Ranking antibody variants against a Pseudomonadota toxin

The target is a toxin from Pseudomonadota, or possibly one domain of it: MSYSLSKKAEEDIIAIYLEGASQFGTRQADHYHQKLEEAFRFLADNPEAARQRTELNPPVRVHPFKSHIILYTANEKGEVFIVRIRHGHEDWIK

The starting antibody Fv, with each chain numbered sequentially, is: VH: QVQLVQSGAEVKKPGASVKVSCKASGYTFTLYNLHWVRQAPGQGLEWIGYINPEDGNPYYNQKFKNRVTMTRDTSTSTAYMELSRLRSEDTAVYYCARPLVSDYYTDKLEEIWGQGTTLTVSS VL: DIQMTQSPSSLSASVGDRVTITCKASQSVSKHKSSLLNWYQQKPGKAPKLLIYAASILKSGVPSRFSGSGSGTDFTLTISPVQAEDFATYYCQQLRDNPWTFGAGTKLELK

Here is the predicted structure of the unmutated complex.
């Protein structure tokens, strides 16, 4: 199955990589980046892995990934749209 | 407000050591690495290394590995860089910096620098 | 180590001019669609100030007259139009490999 990324999600991926590279160097950042891409493919193959959080506006599904959370939607065809990737310590609702 | 405040200027003789402090405030000190960078008069910037303040593990530029020691005190949110066996070539401004980190409210990366500590090494 | 070569080492400009500063890395500093390259402005007696990260993304609060471009090994900082407060020294920095290295700087002077 396939997935697509919002513009903000693409920026989030870049920011996560830059933070990781700045903190730990590119070896660690590369590993994290690879695992993040694997998580997107997992969601593409399993669009309903996380329940829809209807208390959020707009409603999204929330999938934990290491120190981050992946915010995504899935349409009736099972196509996954990655909305955001936020740090688990952040107030991502606002 | 996020700040990095460094100790004052130092004058040392060749062969001595210097210890520069960098006190962090306005953020959780142990969550982010702190880097040290220097700038000799009229010259560019040179990266010295970083410390992970949570566990105290440093990572040094190989050029300085045998002369630099980075430590921290989590109870005072303060990082330290000690440079030993000083030479005249070590005359520089020494900066601490917190590397790029996402800001919760803007979703943009921010980087914070200390004001710098001038070291003069002369006979 | 990745060497960063900036050019020119200095240049003179008038307020209103368009200036271009280049930075060349000895090997690619791009990974995973990110360019691990920053641009800094430094005024005498002050710490460096981050202008641009990821080669082209303006840091919050940086005026849009600054722009960055390039990928791989060749990068450009453009200031258009130059303002009085822009006379300073500019540095590029790579974050691809340790040790993280800076260019030697480009001094922008009023003339």

All structures and outcomes here are computed, so each verdict rests on a predicted interface and not on an experiment.

What happens with heavy-chain Leu109Ile + light-chain His32Ser? Result: the pair is inferior by the score, and the starting design remains the parent, the best variant so far. In that parent, Leu109 of CDR-H3 rests against toxin Ala15 and Leu18, while His32 of CDR-L1 lies against toxin Tyr17 and His33 and hydrogen-bonds to Asp30 and His33. The variant cannot be placed reliably on the toxin, so its contacts are unknown, and neither substitution can be blamed alone.

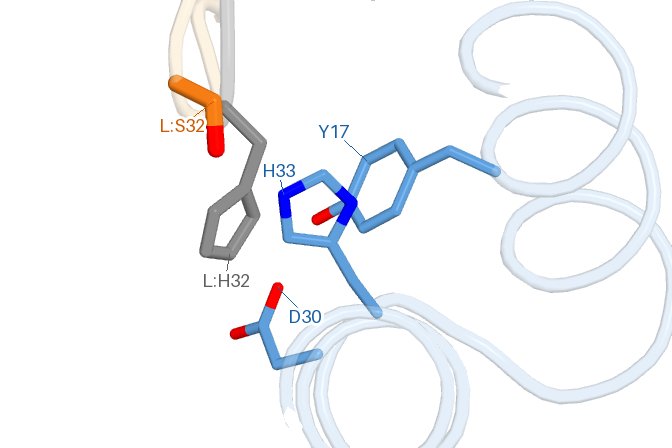
Light-chain His32Ser, laid onto the parent's pose near toxin Tyr17, Asp30 and His33, with the old side chain gray, the new one orange and toxin residues blue. Only one of the repeated predictions is pictured each time, with dashes for its possible hydrogen bonds; some don't hold up in repeat predictions, and the text doesn't count them.

How does light-chain Lys31Gly fare in CDR-L1? Result: computed binding goes up, and this variant becomes the parent. Lysine forms a salt bridge with toxin Asp30 and leans on Tyr17 and Thr26, whereas glycine only grazes Tyr17. Light-chain His32 also loses a hydrogen bond to toxin Asp30, while light-chain Arg96 settles against Thr26. The contacts do not readily explain the gain, though glycine's flexibility may let the loop sit more comfortably.

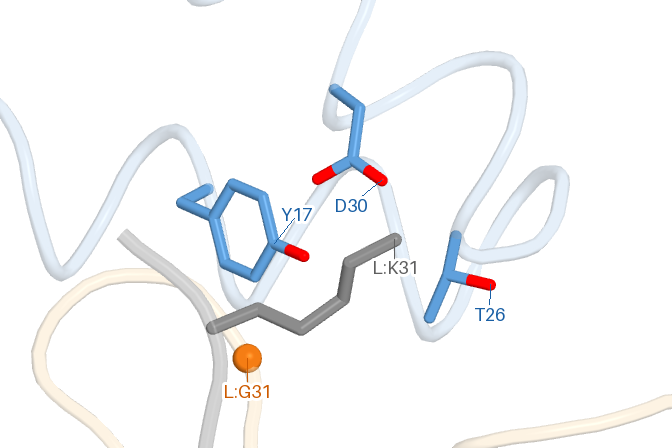
Light-chain Lys31Gly with toxin Tyr17, Thr26 and Asp30.

What does heavy-chain Pro99Arg do in CDR-H3? Result: the ranking is about level, so the parent stays. Proline sits against toxin Ser22, and arginine just brushes Ser22 and Gln23. Heavy-chain Leu100 gains a backbone hydrogen bond to toxin Ser22 as heavy-chain Tyr32 loses its packing with Gln23, changes that may offset each other.

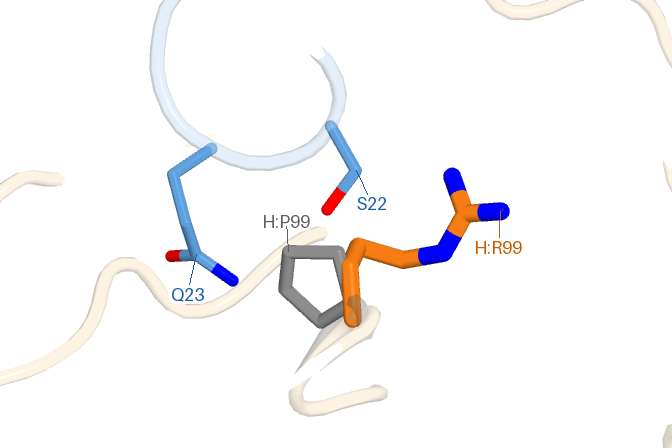
Heavy-chain Pro99Arg beside toxin Ser22 and Gln23.

What about heavy-chain Leu109Tyr + light-chain Arg96Asn? Result: the variant ranks far lower and is set aside. In the parent, Leu109 contacts toxin Leu18, and Arg96 of CDR-L3 holds toxin Thr26 through packing and a backbone hydrogen bond. No trustworthy arrangement emerges for the new complex, which leaves the cause open.

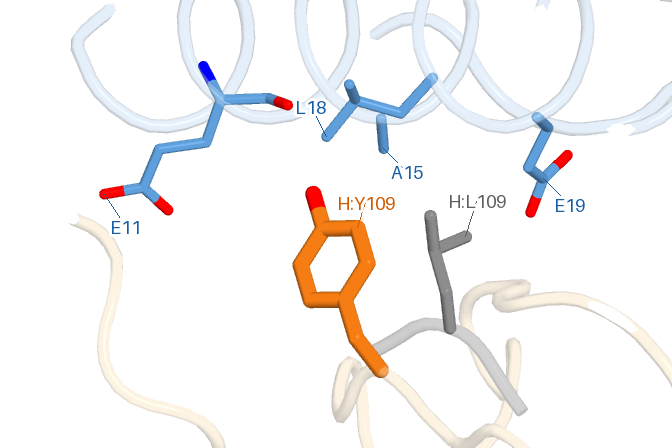
Heavy-chain Leu109Tyr with toxin Glu11, Ala15, Leu18 and Glu19.

How does heavy-chain Val101Lys compare? Result: it is computed to be unfavorable, and valine stays. This CDR-H3 valine fits against toxin Glu19, which lysine hardly reaches. Despite the opposite charges, no salt bridge forms, suggesting that a compact shape serves better here than a long, charged one.

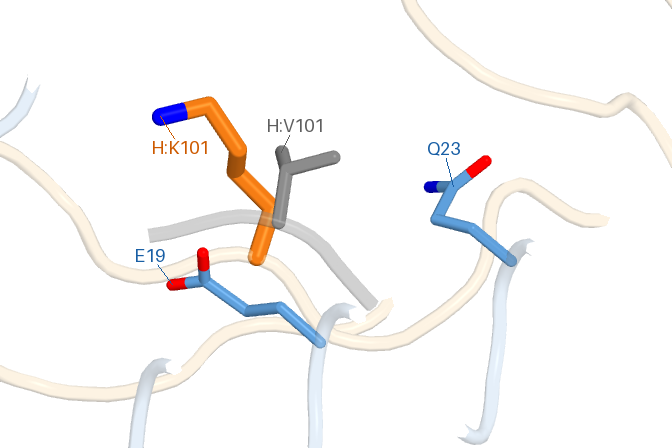
Heavy-chain Val101Lys near toxin Glu19 and Gln23.

What follows from heavy-chain Asn33Tyr + Tyr50Met? Result: the pair is expected to hurt badly and is dropped. Asn33 of CDR-H1 hydrogen-bonds with toxin Gln23, involving the backbone on both sides, and Tyr50 of CDR-H2 skims toxin Gln23 and Phe24. A bulky ring at 33 could disrupt that close polar fit, but the variant's placement is uncertain and the substitutions are not separated.

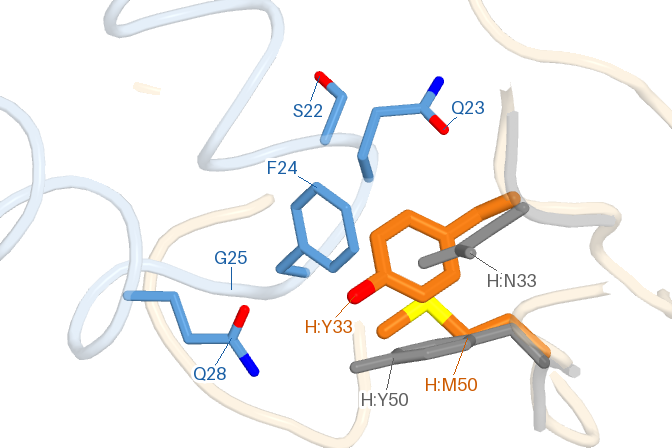
Heavy-chain Asn33Tyr + Tyr50Met, laid onto the parent's pose near toxin Ser22, Gln23 and Phe24.

Where does heavy-chain Leu109Tyr + light-chain Arg96His land? Result: it ranks lower than the parent, which is retained. Tyr109 trades leucine's contact with toxin Leu18 for packing against Asp12 and Ala15 and a hydrogen bond to Asp12. His96 keeps the backbone bond to toxin Thr26 but loses the packing there. Elsewhere, heavy-chain Ser102 gives up a hydrogen bond to toxin Glu19, while heavy-chain Leu31 and Tyr104 gain bonds to Gln23 and Asp91, respectively. The new contacts apparently fail to repay the losses.

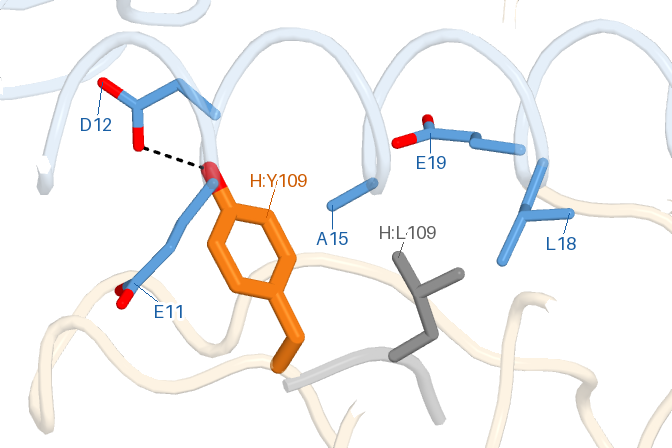
Heavy-chain Leu109Tyr among toxin Asp12, Ala15, Leu18 and Glu19.

What is the effect of light-chain Lys33Val? Result: the variant is superior by the score and takes over as parent. Lysine at this CDR-L1 position packs against toxin Ile14, and valine adds Tyr17 and His33. A small hydrophobic side chain plausibly suits this patch of aliphatic and aromatic helix residues. Light-chain His32 loses its packing with toxin Tyr17, but heavy-chain Leu31 gains a backbone hydrogen bond to Gln23, and heavy-chain Tyr104 lies against Asp91 and bonds to its backbone.

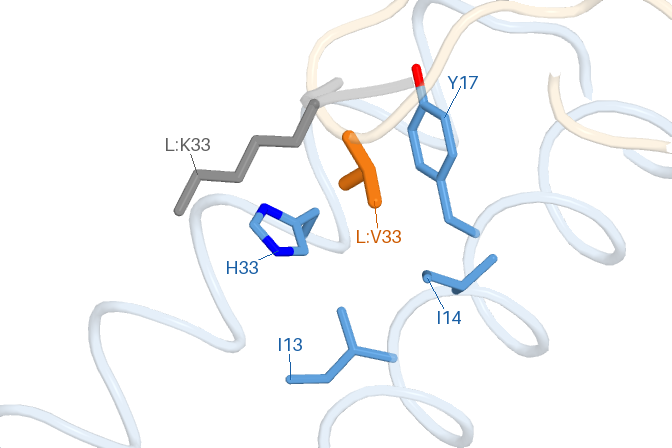
Light-chain Lys33Val with toxin Ile13, Ile14, Tyr17 and His33, the old binder laid onto the new pose.

How does CDR-H3 respond to heavy-chain Leu100Arg + Ser102Lys? Result: computed binding goes down, so neither is kept. Both original residues touch the toxin only lightly. Arg100 now rests on toxin Leu18, and Lys102 makes a salt bridge with Asp12 and a backbone hydrogen bond to Glu19. However, the lysine also approaches the positively charged toxin Arg84, and heavy-chain Tyr104 loses its bond to Asp91. Repulsion and that loss may outweigh the additions.

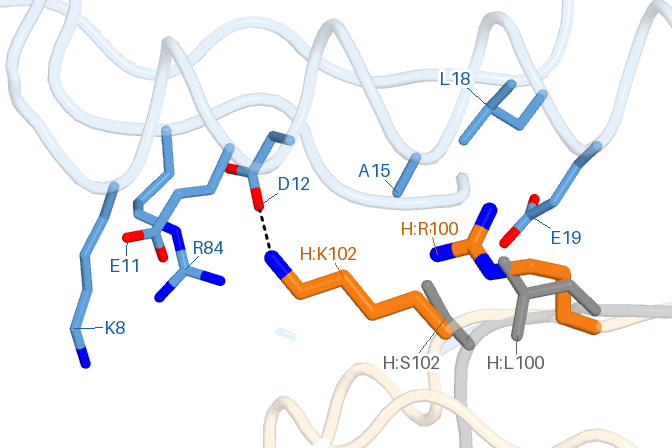
Heavy-chain Leu100Arg + Ser102Lys with toxin Asp12, Leu18, Glu19 and Arg84.

What comes of heavy-chain Leu31His + Val101Asn? Result: the pair is computed to be strongly unfavorable and is discarded. His31 in CDR-H1 lacks leucine's backbone hydrogen bond to toxin Gln23, while Asn101 sits against toxin Glu19 as valine does. The bond from heavy-chain Tyr104 to toxin Asp91 disappears again. These modest changes do not fully account for so large a drop.

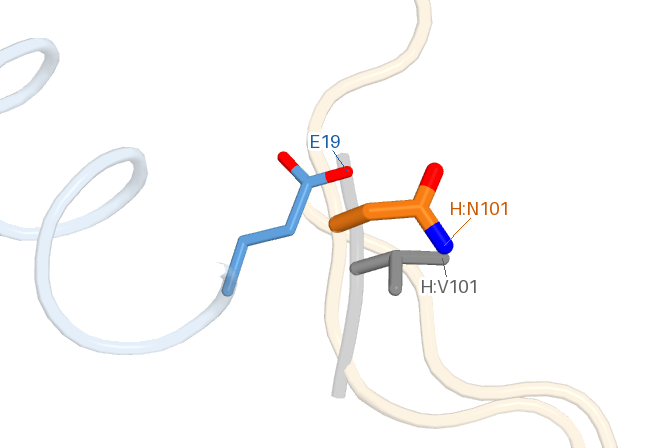
Heavy-chain Val101Asn beside toxin Glu19.

And light-chain Val33Asp? Result: it is far inferior by the score, and valine remains. The parent's valine nestles among toxin Ile14, Tyr17 and His33, whereas the aspartate variant has no dependable pose. A likely reason is the cost of stripping water from a short, charged side chain to fit it against a largely nonpolar patch.

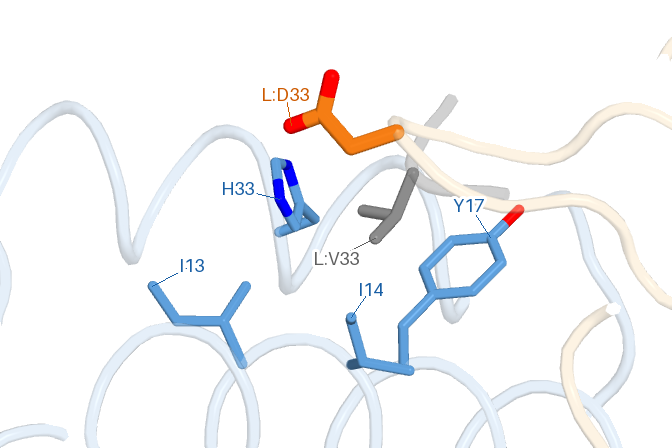
Light-chain Val33Asp with toxin Ile13, Ile14, Tyr17 and His33.

What does light-chain Leu95Thr do in CDR-L3? Result: it is expected to help, and it joins the parent. Leucine and threonine both make only glancing contact with toxin Thr26, so the contacts offer no explanation.

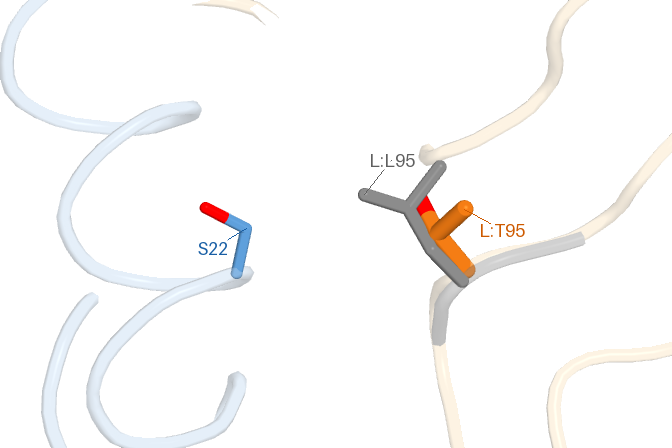
Light-chain Leu95Thr near toxin Ser22.

How does light-chain His32Leu + Ser34Val perform? Result: it ranks higher, and both CDR-L1 substitutions are carried forward. Leu32 preserves histidine's backbone hydrogen bonds to toxin Tyr17 and Asp30 and its packing with Asp30, His33 and Gln34. Where serine merely grazes toxin Tyr17 and Leu18, Val34 presses against both and against Ile14, which light-chain Val33 relinquishes. Fuller coverage of this hydrophobic surface is a reasonable explanation, although the credit belongs to the pair.

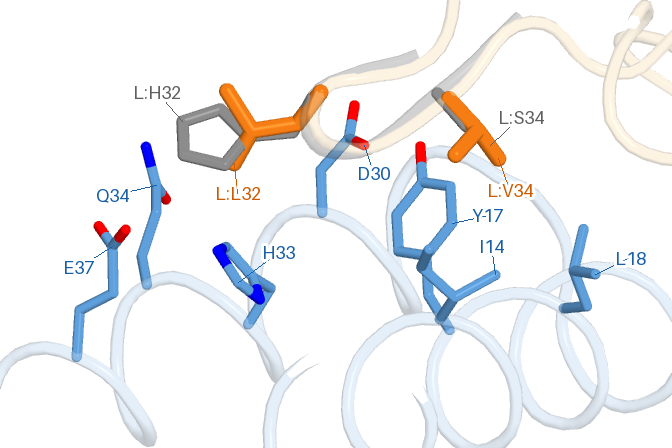
Light-chain His32Leu + Ser34Val with toxin Ile14, Tyr17, Leu18, Asp30, His33 and Gln34.

What happens with heavy-chain Asn33Asp? Result: computed binding goes down, and the parent stands. Asparagine hydrogen-bonds to the backbone of toxin Ser22 and Gln23, with further bonding and packing at Gln23. Aspartate scarcely touches either. Heavy-chain Pro99 also loses its packing with toxin Ser22, as does light-chain Val34 with Leu18. Although similar in shape, aspartate lacks the amide that can donate hydrogen bonds to backbone carbonyls, which probably matters here.

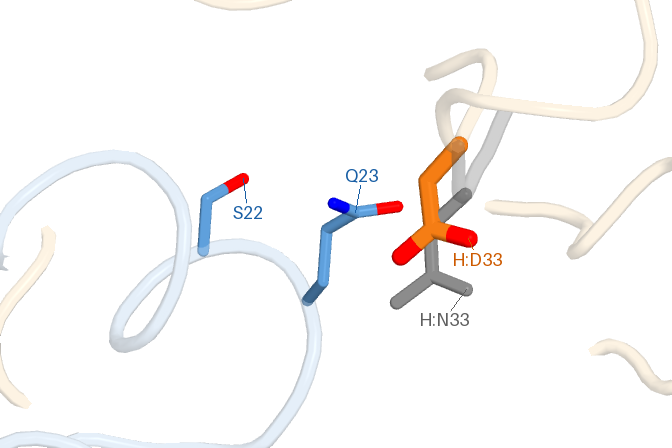
Heavy-chain Asn33Asp beside toxin Ser22 and Gln23.

Where does light-chain Arg96Tyr rank? Result: it roughly ties with the parent and is not adopted. Tyrosine keeps both the backbone hydrogen bond and the packing at toxin Thr26, and light-chain Leu36 picks up contact with toxin Ala21. The positive charge at 96 therefore seems dispensable.

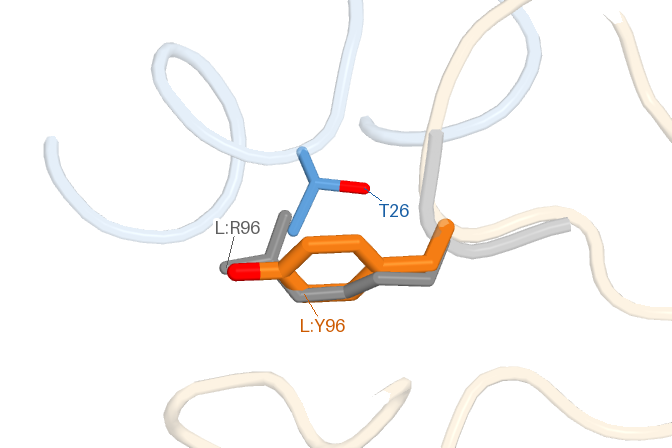
Light-chain Arg96Tyr beside toxin Thr26.

What about heavy-chain Leu31Ser? Result: computed binding is essentially unchanged, so leucine stays. In this parent, Leu31 only brushes toxin Gln23. Serine makes a backbone hydrogen bond to it, which brings no evident advantage.

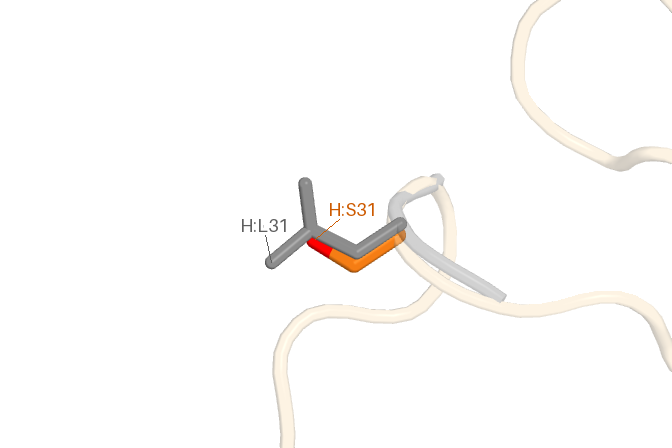
Heavy-chain Leu31Ser, with no toxin residue close enough to be drawn.

The best design overall carries light-chain Lys31Gly + His32Leu + Lys33Val + Ser34Val + Leu95Thr, with the heavy chain unchanged. It ranks far higher than the start, and its interface is predicted with confidence. Its sequence is: VH: QVQLVQSGAEVKKPGASVKVSCKASGYTFTLYNLHWVRQAPGQGLEWIGYINPEDGNPYYNQKFKNRVTMTRDTSTSTAYMELSRLRSEDTAVYYCARPLVSDYYTDKLEEIWGQGTTLTVSS VL: DIQMTQSPSSLSASVGDRVTITCKASQSVSGLVVSLLNWYQQKPGKAPKLLIYAASILKSGVPSRFSGSGSGTDFTLTISPVQAEDFATYYCQQTRDNPWTFGAGTKLELK

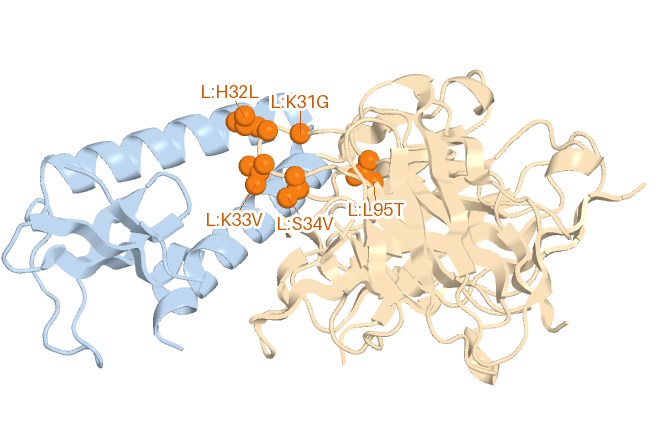
The final complex, with the toxin pale blue, the binder pale orange and side chains that differ from the start as orange spheres.

What does this toxin want from a binder? The predictions favor a hydrophobic CDR-L1 against the helical surface formed by toxin Ile14, Tyr17, Leu18 and His33, with leucine at light-chain 32 and valines at 33 and 34, preceded by glycine at 31. Light-chain Tyr53 and Ile57 extend that coverage, Trp100 meets toxin Ser22, and Leu36 meets toxin Thr26. Light-chain 96 can be arginine or tyrosine, both of which pack against Thr26, and threonine is preferred over leucine at 95.

On the heavy chain, the predictions favor the neutral amide of Asn33 for bonding to toxin Ser22 and Gln23, a compact Val101 against toxin Glu19, and aliphatic Leu109 beside toxin Ala15. The best design also retains the backbone bond from heavy-chain Ser102 to Glu19 and the salt bridges from acidic heavy-chain Asp107 to toxin Arg84 and Arg86.

They disfavor aspartate at position 33 of either chain and lysine at heavy-chain 101. Replacing heavy-chain Leu109 or placing a lysine near toxin Arg84 also looks risky, though that evidence comes only from paired substitutions.